# Substitutions in a minibinder against a bacterial bAvd-like domain-containing protein

The target is a bAvd-like domain-containing protein from bacteria.

Target sequence: MNDLDIPIFKKTYELYKTFYAIRQTVPKQDRYALWQKCENMLLDIMEHIMIGGQVPKQQKLPFLEKASTEINMFRIFVRLAKDIKAIDTKKYILLQEHIDEIGRMLGGWIKSIKDGR

Starting minibinder sequence: QNIDEIFEEVLKDFYQKLKEFQKPLEDDNLDPKEKEKIKKHIKKLKKLYRLMAEIQKEQDEKEKNRQ

Predicted starting complex, target first:
Amino acid sequence: MNDLDIPIFKKTYELYKTFYAIRQTVPKQDRYALWQKCENMLLDIMEHIMIGGQVPKQQKLPFLEKASTEINMFRIFVRLAKDIKAIDTKKYILLQEHIDEIGRMLGGWIKSIKDGR
Amino acid sequence: QNIDEIFEEVLKDFYQKLKEFQKPLEDDNLDPKEKEKIKKHIKKLKKLYRLMAEIQKEQDEKEKNRQ
């Protein structure tokens, strides 16, 4: 029941809610292109974190490492969104703070499994 | 806040988002490529919604069996 890391899942969901709320302020030309790709990637991250929480310990690493790779790619896409001015600096900083925290939590979880015992 | 309360909140939000993303698909003026991207997003939302709902259902079944 408690295999899922409640804090990391909650943080990832909070990032998704923030990302969706920003959607309405993103210019239309970027909304269905770059921004939609970011939203899809965020759902992939959530899925892999949730599956990593549900599977036995010996099966967790592939899902968590996939989520970690995806969060790093997501960081790059959010940077691109700022560079093309789809979001402003305040929104960029807020998103990167969430991304950094999730990345640290994933890194710690992966390390814990590898160090195991 | 426990995991069941978090799941209920997320399921409610995903249901609302599914409704909101389906509205543009009814707009004949929206670019077909943009509609395709929305359909892919809806598919991912549905997949995650089903996964969460199944976990919640399994928990409810276990609770009833103990009664």

All structures and binding effects described here are computational predictions, and none comes from experimental measurement.

## Contacts around the target's F9, Y13 and Y16

Trial 1 introduces E9R and H41Y into the starting sequence, which serves as the initial working design. Binder E9, in helix 1, packs against target Y13 and forms a salt bridge with target K17. Binder H41, in helix 2, lies against target E39, N40 and L43 and hydrogen-bonds to N40. Predicted affinity decreases, and the variant has no reliable modelled pose. Arginine may repel the target lysine, and tyrosine may be too large for the histidine's site, but the two effects cannot be separated.

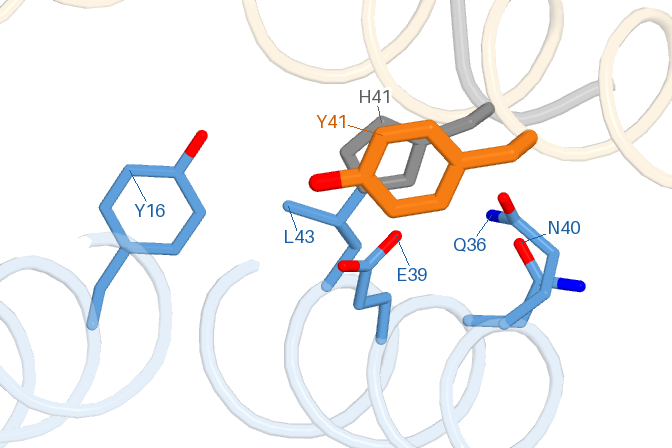
H41Y is shown with target Y16, Q36, E39, N40 and L43, with the old side chain in gray, the new one in orange and target residues in blue. Here and below, any dashes link polar atoms that lie close in one sampled model; the description keeps to bonds found in a majority of the models.

Trial 2 makes I6T in helix 1, where the binder's isoleucine rests on target F9. The substitution lowers predicted affinity and leaves the binder's placement uncertain. Threonine is also branched, but it is smaller and polar, so it probably makes a poorer partner for the phenyl ring.

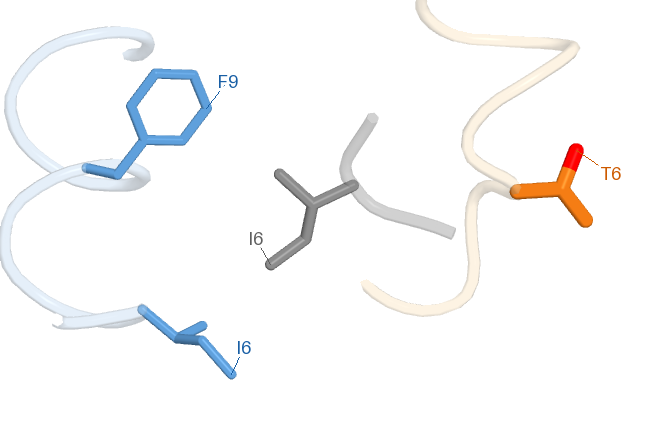
I6T, with the variant laid onto the earlier pose, is shown beside target I6 and F9.

Trial 3 pairs E9R with L51M. Binder E9 contacts target Y13 and K17, while L51, in helix 2, packs against target M50. Predicted affinity falls, with no dependable model of the complex. The charge reversal shared with trial 1 is a plausible cause, although the more flexible methionine could also contribute.

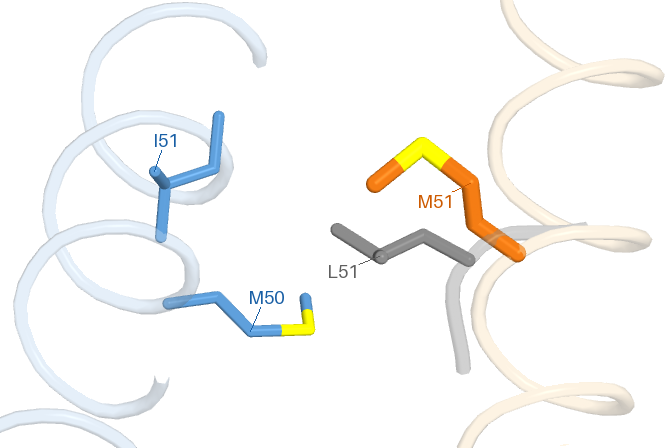
L51M, with the variant overlaid on the earlier pose, appears with target M50 and I51.

In trial 4, F14Y adds a hydroxyl to a helix 1 ring that lies against target Y16 and M46. The result is a decrease in predicted affinity, and the binding geometry is unresolved. The site may fit phenylalanine closely, leaving neither room nor a hydrogen-bond partner for the hydroxyl.

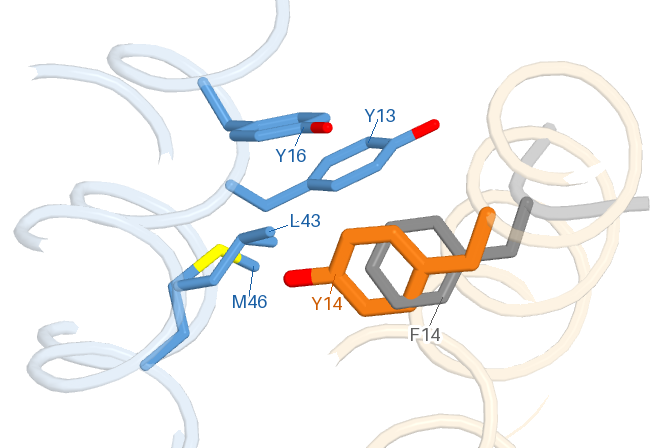
F14Y is shown among target Y13, Y16, L43 and M46.

Trial 5 tests K17F, replacing a helix 1 lysine of the binder that leans on target Y20. Predicted affinity is essentially unchanged, and the starting sequence remains the working design. The new ring touches both target Y16 and Y20, but binder F14 loses its contacts with target Y16 and M46. The gain at one position may be cancelled by the loss a helical turn away.

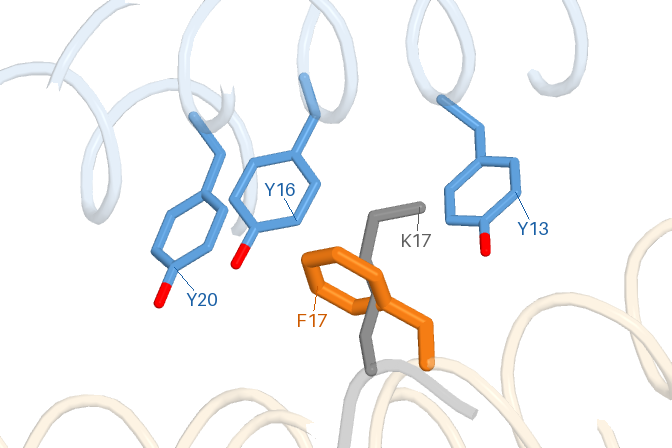
K17F is shown with target Y13, Y16 and Y20, with the old binder laid onto the new pose.

## Helix 2 along the target's Y32 to Q54

Trial 6 combines L48T and I55V. Binder L48 sits among target L43, M46, E47 and M50, and binder I55 meets target M50 and Q54. Together the substitutions decrease predicted affinity, and no convincing pose emerges. Both shorten a nonpolar side chain and favor a helix less, so either could loosen the packing around target M50.

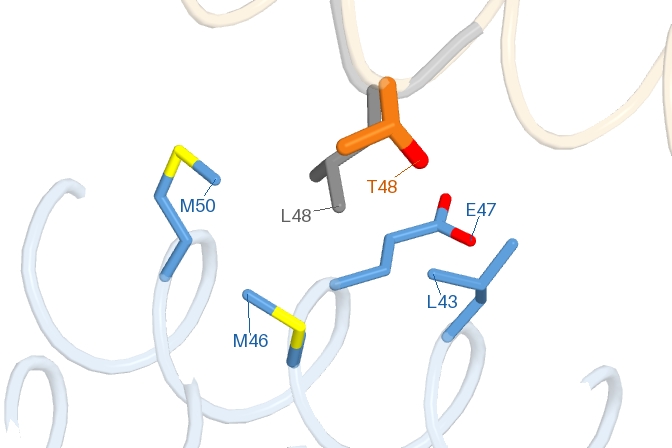
L48T, with the variant placed on the earlier pose, is shown with target L43, M46, E47 and M50.

Trial 7 introduces K44L and I55Q. Binder K44 runs along target N40 and L43 and forms a salt bridge with target D44, while I55 covers target M50 and Q54. Predicted affinity drops, and the complex cannot be modelled with confidence. Leucine cannot keep the salt bridge, and glutamine brings a polar group to a largely nonpolar contact. Either could account for the loss.

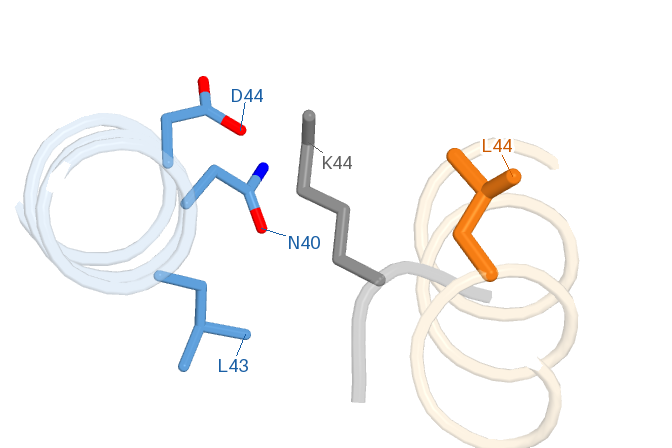
K44L, with the variant laid onto the earlier pose, appears beside target N40, L43 and D44.

Trial 8 makes I38F and K44Q, changing the binder isoleucine that contacts target Y32 and the lysine paired with target D44. This variant has lower predicted affinity and an uncertain pose. As in trial 7, position 44 loses its positive charge, which suggests that the salt bridge matters. Crowding by the larger ring at position 38 is also possible.

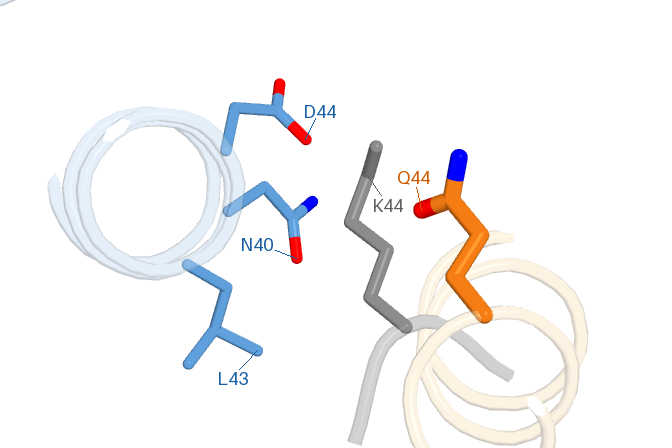
K44Q, with the variant overlaid on the earlier pose, is shown with target N40, L43 and D44.

## The target's aromatic and methionine surface

Trial 9 makes D13S in helix 1, where the binder's aspartate lies against target Y13. Predicted affinity decreases, and the model does not settle on a placement. Serine is shorter and uncharged, so it may engage the tyrosine less well or forgo a longer-range attraction to the nearby target K17.

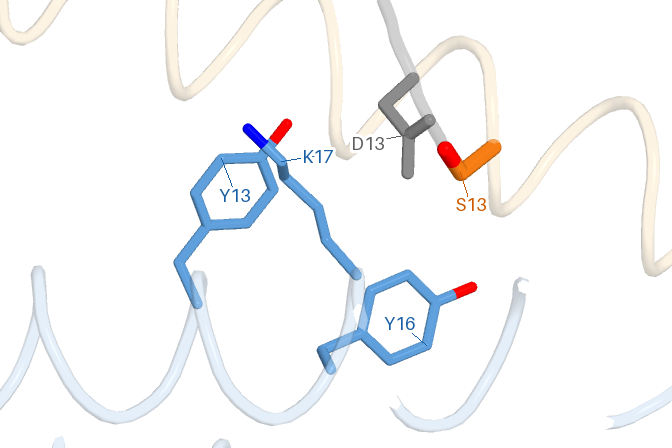
D13S is shown beside target Y13, Y16 and K17.

Trial 10 combines F14A with K47S. Binder F14 contacts target Y16 and M46, and binder K47, in helix 2, packs against target E47 and forms a salt bridge with it. A decrease in predicted affinity follows, without a trustworthy pose. The variant removes an aromatic ring and a charge pair at once, so the share of each is unknown.

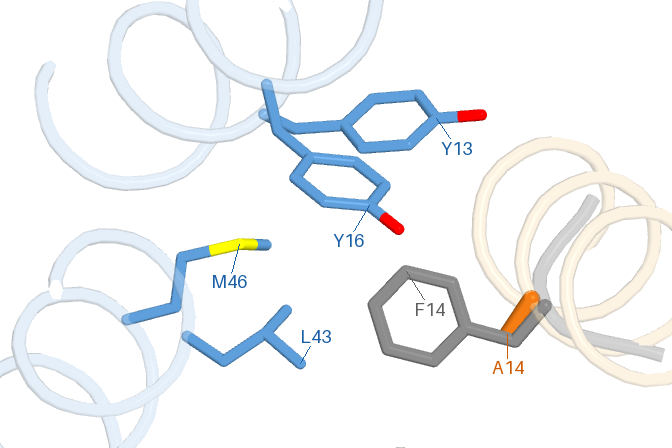
F14A, with the variant placed on the earlier pose, is shown among target Y13, Y16, L43 and M46.

In trial 11, M52F replaces a helix 2 methionine that touches target F9 and M50. Predicted affinity stays about level, and the substitution is not carried forward. Phenylalanine keeps the same partners, while target M50 gains contact with binder F7 and loses it with binder L48. This spot appears to accept either large nonpolar side chain through a modest repacking.

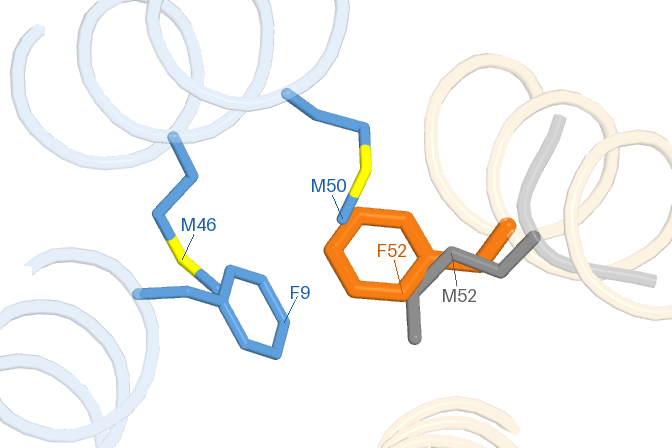
M52F is shown with target F9, M46 and M50.

Trial 12 tests L45F, at a helix 2 leucine that packs against target L43. Predicted affinity declines, and no well-defined complex results. The rigid ring probably needs more room than the leucine's site provides.

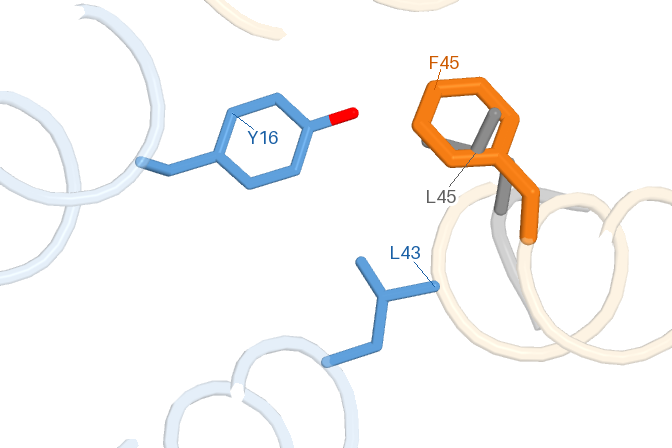
L45F is shown beside target Y16 and L43.

Trial 13 applies L51F to the binder leucine resting on target M50. The change reduces predicted affinity and leaves the pose in doubt. Both phenylalanine and the methionine of trial 3 are nonpolar, so leucine's compact shape may be what suits this position, although only phenylalanine is tested alone.

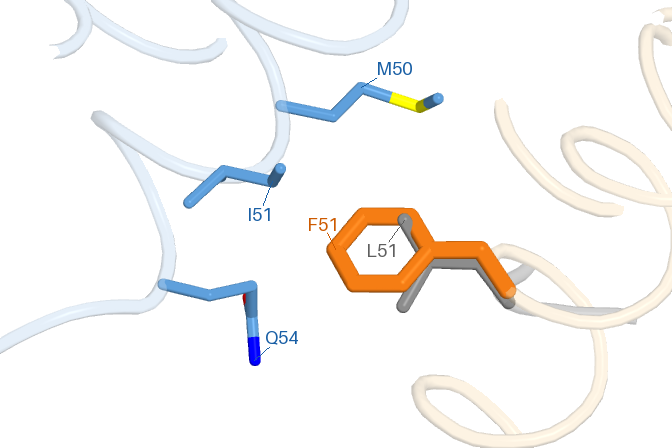
L51F is shown with target M50, I51 and Q54.

Trial 14 pairs F14Y with E20D, both in helix 1. Binder F14 lies against target Y16 and M46, whereas E20 has no consistent target partner. Predicted affinity decreases, and the binder's placement is unreliable. F14Y alone has this effect in trial 4, so the result says little about E20D.

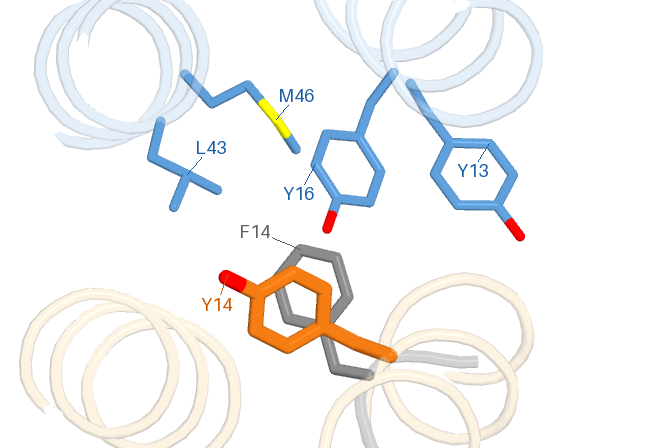
F14Y appears with target Y13, Y16, L43 and M46.

## The target's Q36 to N40 and the helix 1 face

Trial 15 makes K37V in helix 2. The binder's lysine hydrogen-bonds to the backbone of target Y32, and there is also a backbone hydrogen bond with target Q36. Predicted affinity increases sharply, and the variant becomes the working design.

The valine packs against target Q36 and K37, with a backbone hydrogen bond to target N40. Elsewhere, binder I6 gains contact with target K10, binder F7 exchanges target L4 for M50, and binder F14 reaches target L43. A compact, neutral side chain probably fits better here and removes a positive charge from beside the target's own K37. The distant changes suggest that the whole binder seats slightly differently.

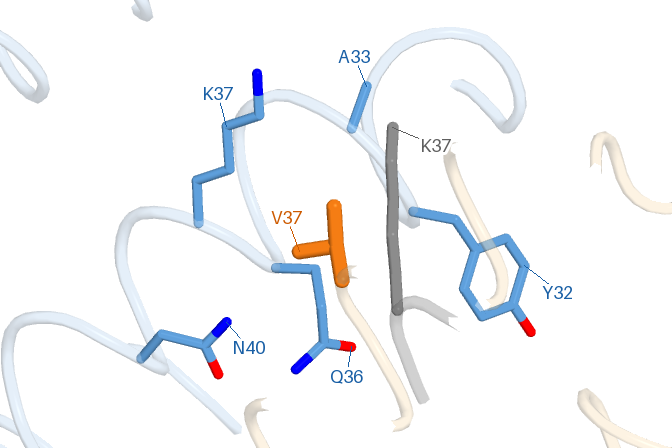
K37V is shown with target Y32, A33, Q36, K37 and N40.

Trial 16 introduces F14W into the new working design, in which binder F14 touches target Y16, L43 and M46. Predicted affinity decreases steeply. Tryptophan keeps Y16 and M46 but loses L43. Binder L48 shifts from target M46 to L43, F7 leaves target M50, and D13 no longer packs against target Y13, although I3 gains target L4. The larger ring appears to displace its neighbors, consistent with the close fit inferred from F14Y.

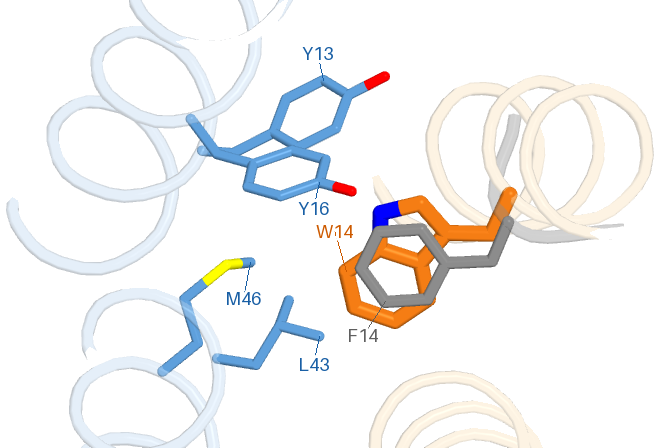
F14W is shown among target Y13, Y16, L43 and M46.

Trial 17 tests D13T. In the working design, the binder's aspartate both packs against target Y13 and hydrogen-bonds to it. The outcome is a large decrease in predicted affinity. Threonine preserves both interactions, and binder E9 adds a hydrogen bond to the same tyrosine, so the local contacts do not explain the loss. Farther away, binder F7 loses target M50 and H41 loses its packing against target Y16. Taken with D13S, the result suggests that a small hydroxyl side chain cannot stand in for the carboxylate.

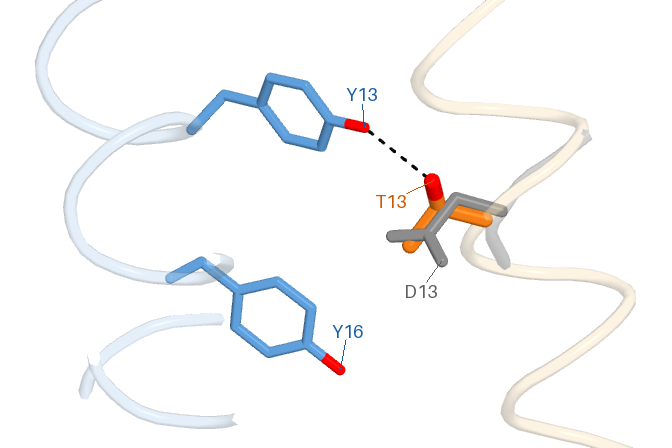
D13T is shown beside target Y13 and Y16.

Trial 18 combines I6L and K40S. Binder I6 contacts target F9, K10 and Y13, while binder K40, in helix 2, only grazes target N40. Predicted affinity increases, and both substitutions join K37V in the working design.

Leucine keeps target F9 and K10 but not Y13, and the serine remains marginal to the interface. Binder Q1 gains a hydrogen bond to target K10, F14 gains contact with target Y13, and F7 loses target F9. Leucine may preserve the nonpolar contact that threonine would weaken while suiting the helix better, and serine may ease repulsion from target K37. Neither is tested alone, so the gain belongs to the pair.

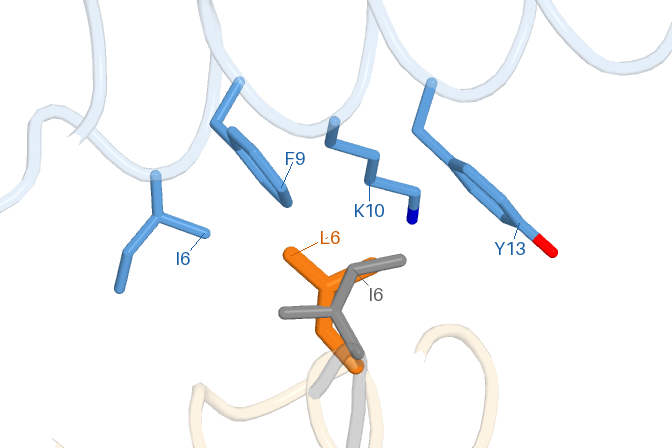
I6L is shown with target I6, F9, K10 and Y13.

Trial 19 makes K17H and E34N. Binder K17 now lies against target Y16 and Y20, and E34, in helix 2, contacts target Y32. Predicted affinity decreases, so neither substitution is kept. Histidine retains both tyrosines and adds a hydrogen bond to Y16, while asparagine touches target Y32 and A33. Binder I3 and F7 also gain target L4 and F9, respectively. However, binder F14 loses target Y13, and H41 loses its packing against target Y16 and its backbone hydrogen bond with N40. These losses may outweigh the gains, but they cannot be assigned to either substitution.

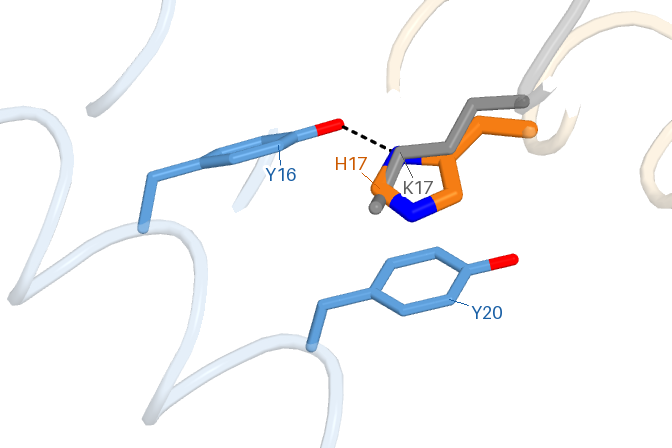
K17H is shown beside target Y16 and Y20.

## The complex and the target's preferences

The best design overall comes from trial 18 and carries I6L, K37V and K40S. Its predicted affinity is far higher than that of the starting sequence, and its interface is modelled with confidence.

Final minibinder sequence: QNIDELFEEVLKDFYQKLKEFQKPLEDDNLDPKEKEVIKSHIKKLKKLYRLMAEIQKEQDEKEKNRQ

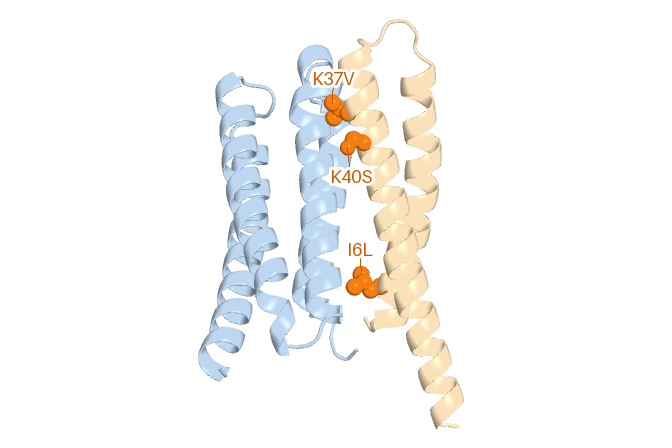
The whole final complex is shown with the target in pale blue, the binder in pale orange and the side chains that differ from the start as orange spheres.

The predictions favor two binder helices that cover the target's aromatic and nonpolar surface with closely fitting side chains. Helix 1 does best with a branched nonpolar residue at position 6 against target F9, aspartate at 13 against target Y13, and phenylalanine at 14 against target Y13, Y16 and M46. In helix 2, the clearest single gain comes from a small nonpolar valine at 37, beside target Q36 and K37. Leucine is favored over phenylalanine at binder positions 45 and 51, which face target L43 and M50. Positions 17 and 52 tolerate phenylalanine without benefit.

Evidence from paired substitutions is weaker, but it supports keeping binder H41 at target N40, and L48 and I55 on the surface around target M46 and M50. It also supports the salt bridges from binder E9 to target K17, binder K44 to target D44, and binder K47 to target E47. The predictions argue against breaking these charge pairs, placing lysine at binder position 37, using threonine at 6, replacing D13 with serine or threonine, and enlarging the side chains at 14, 45 or 51.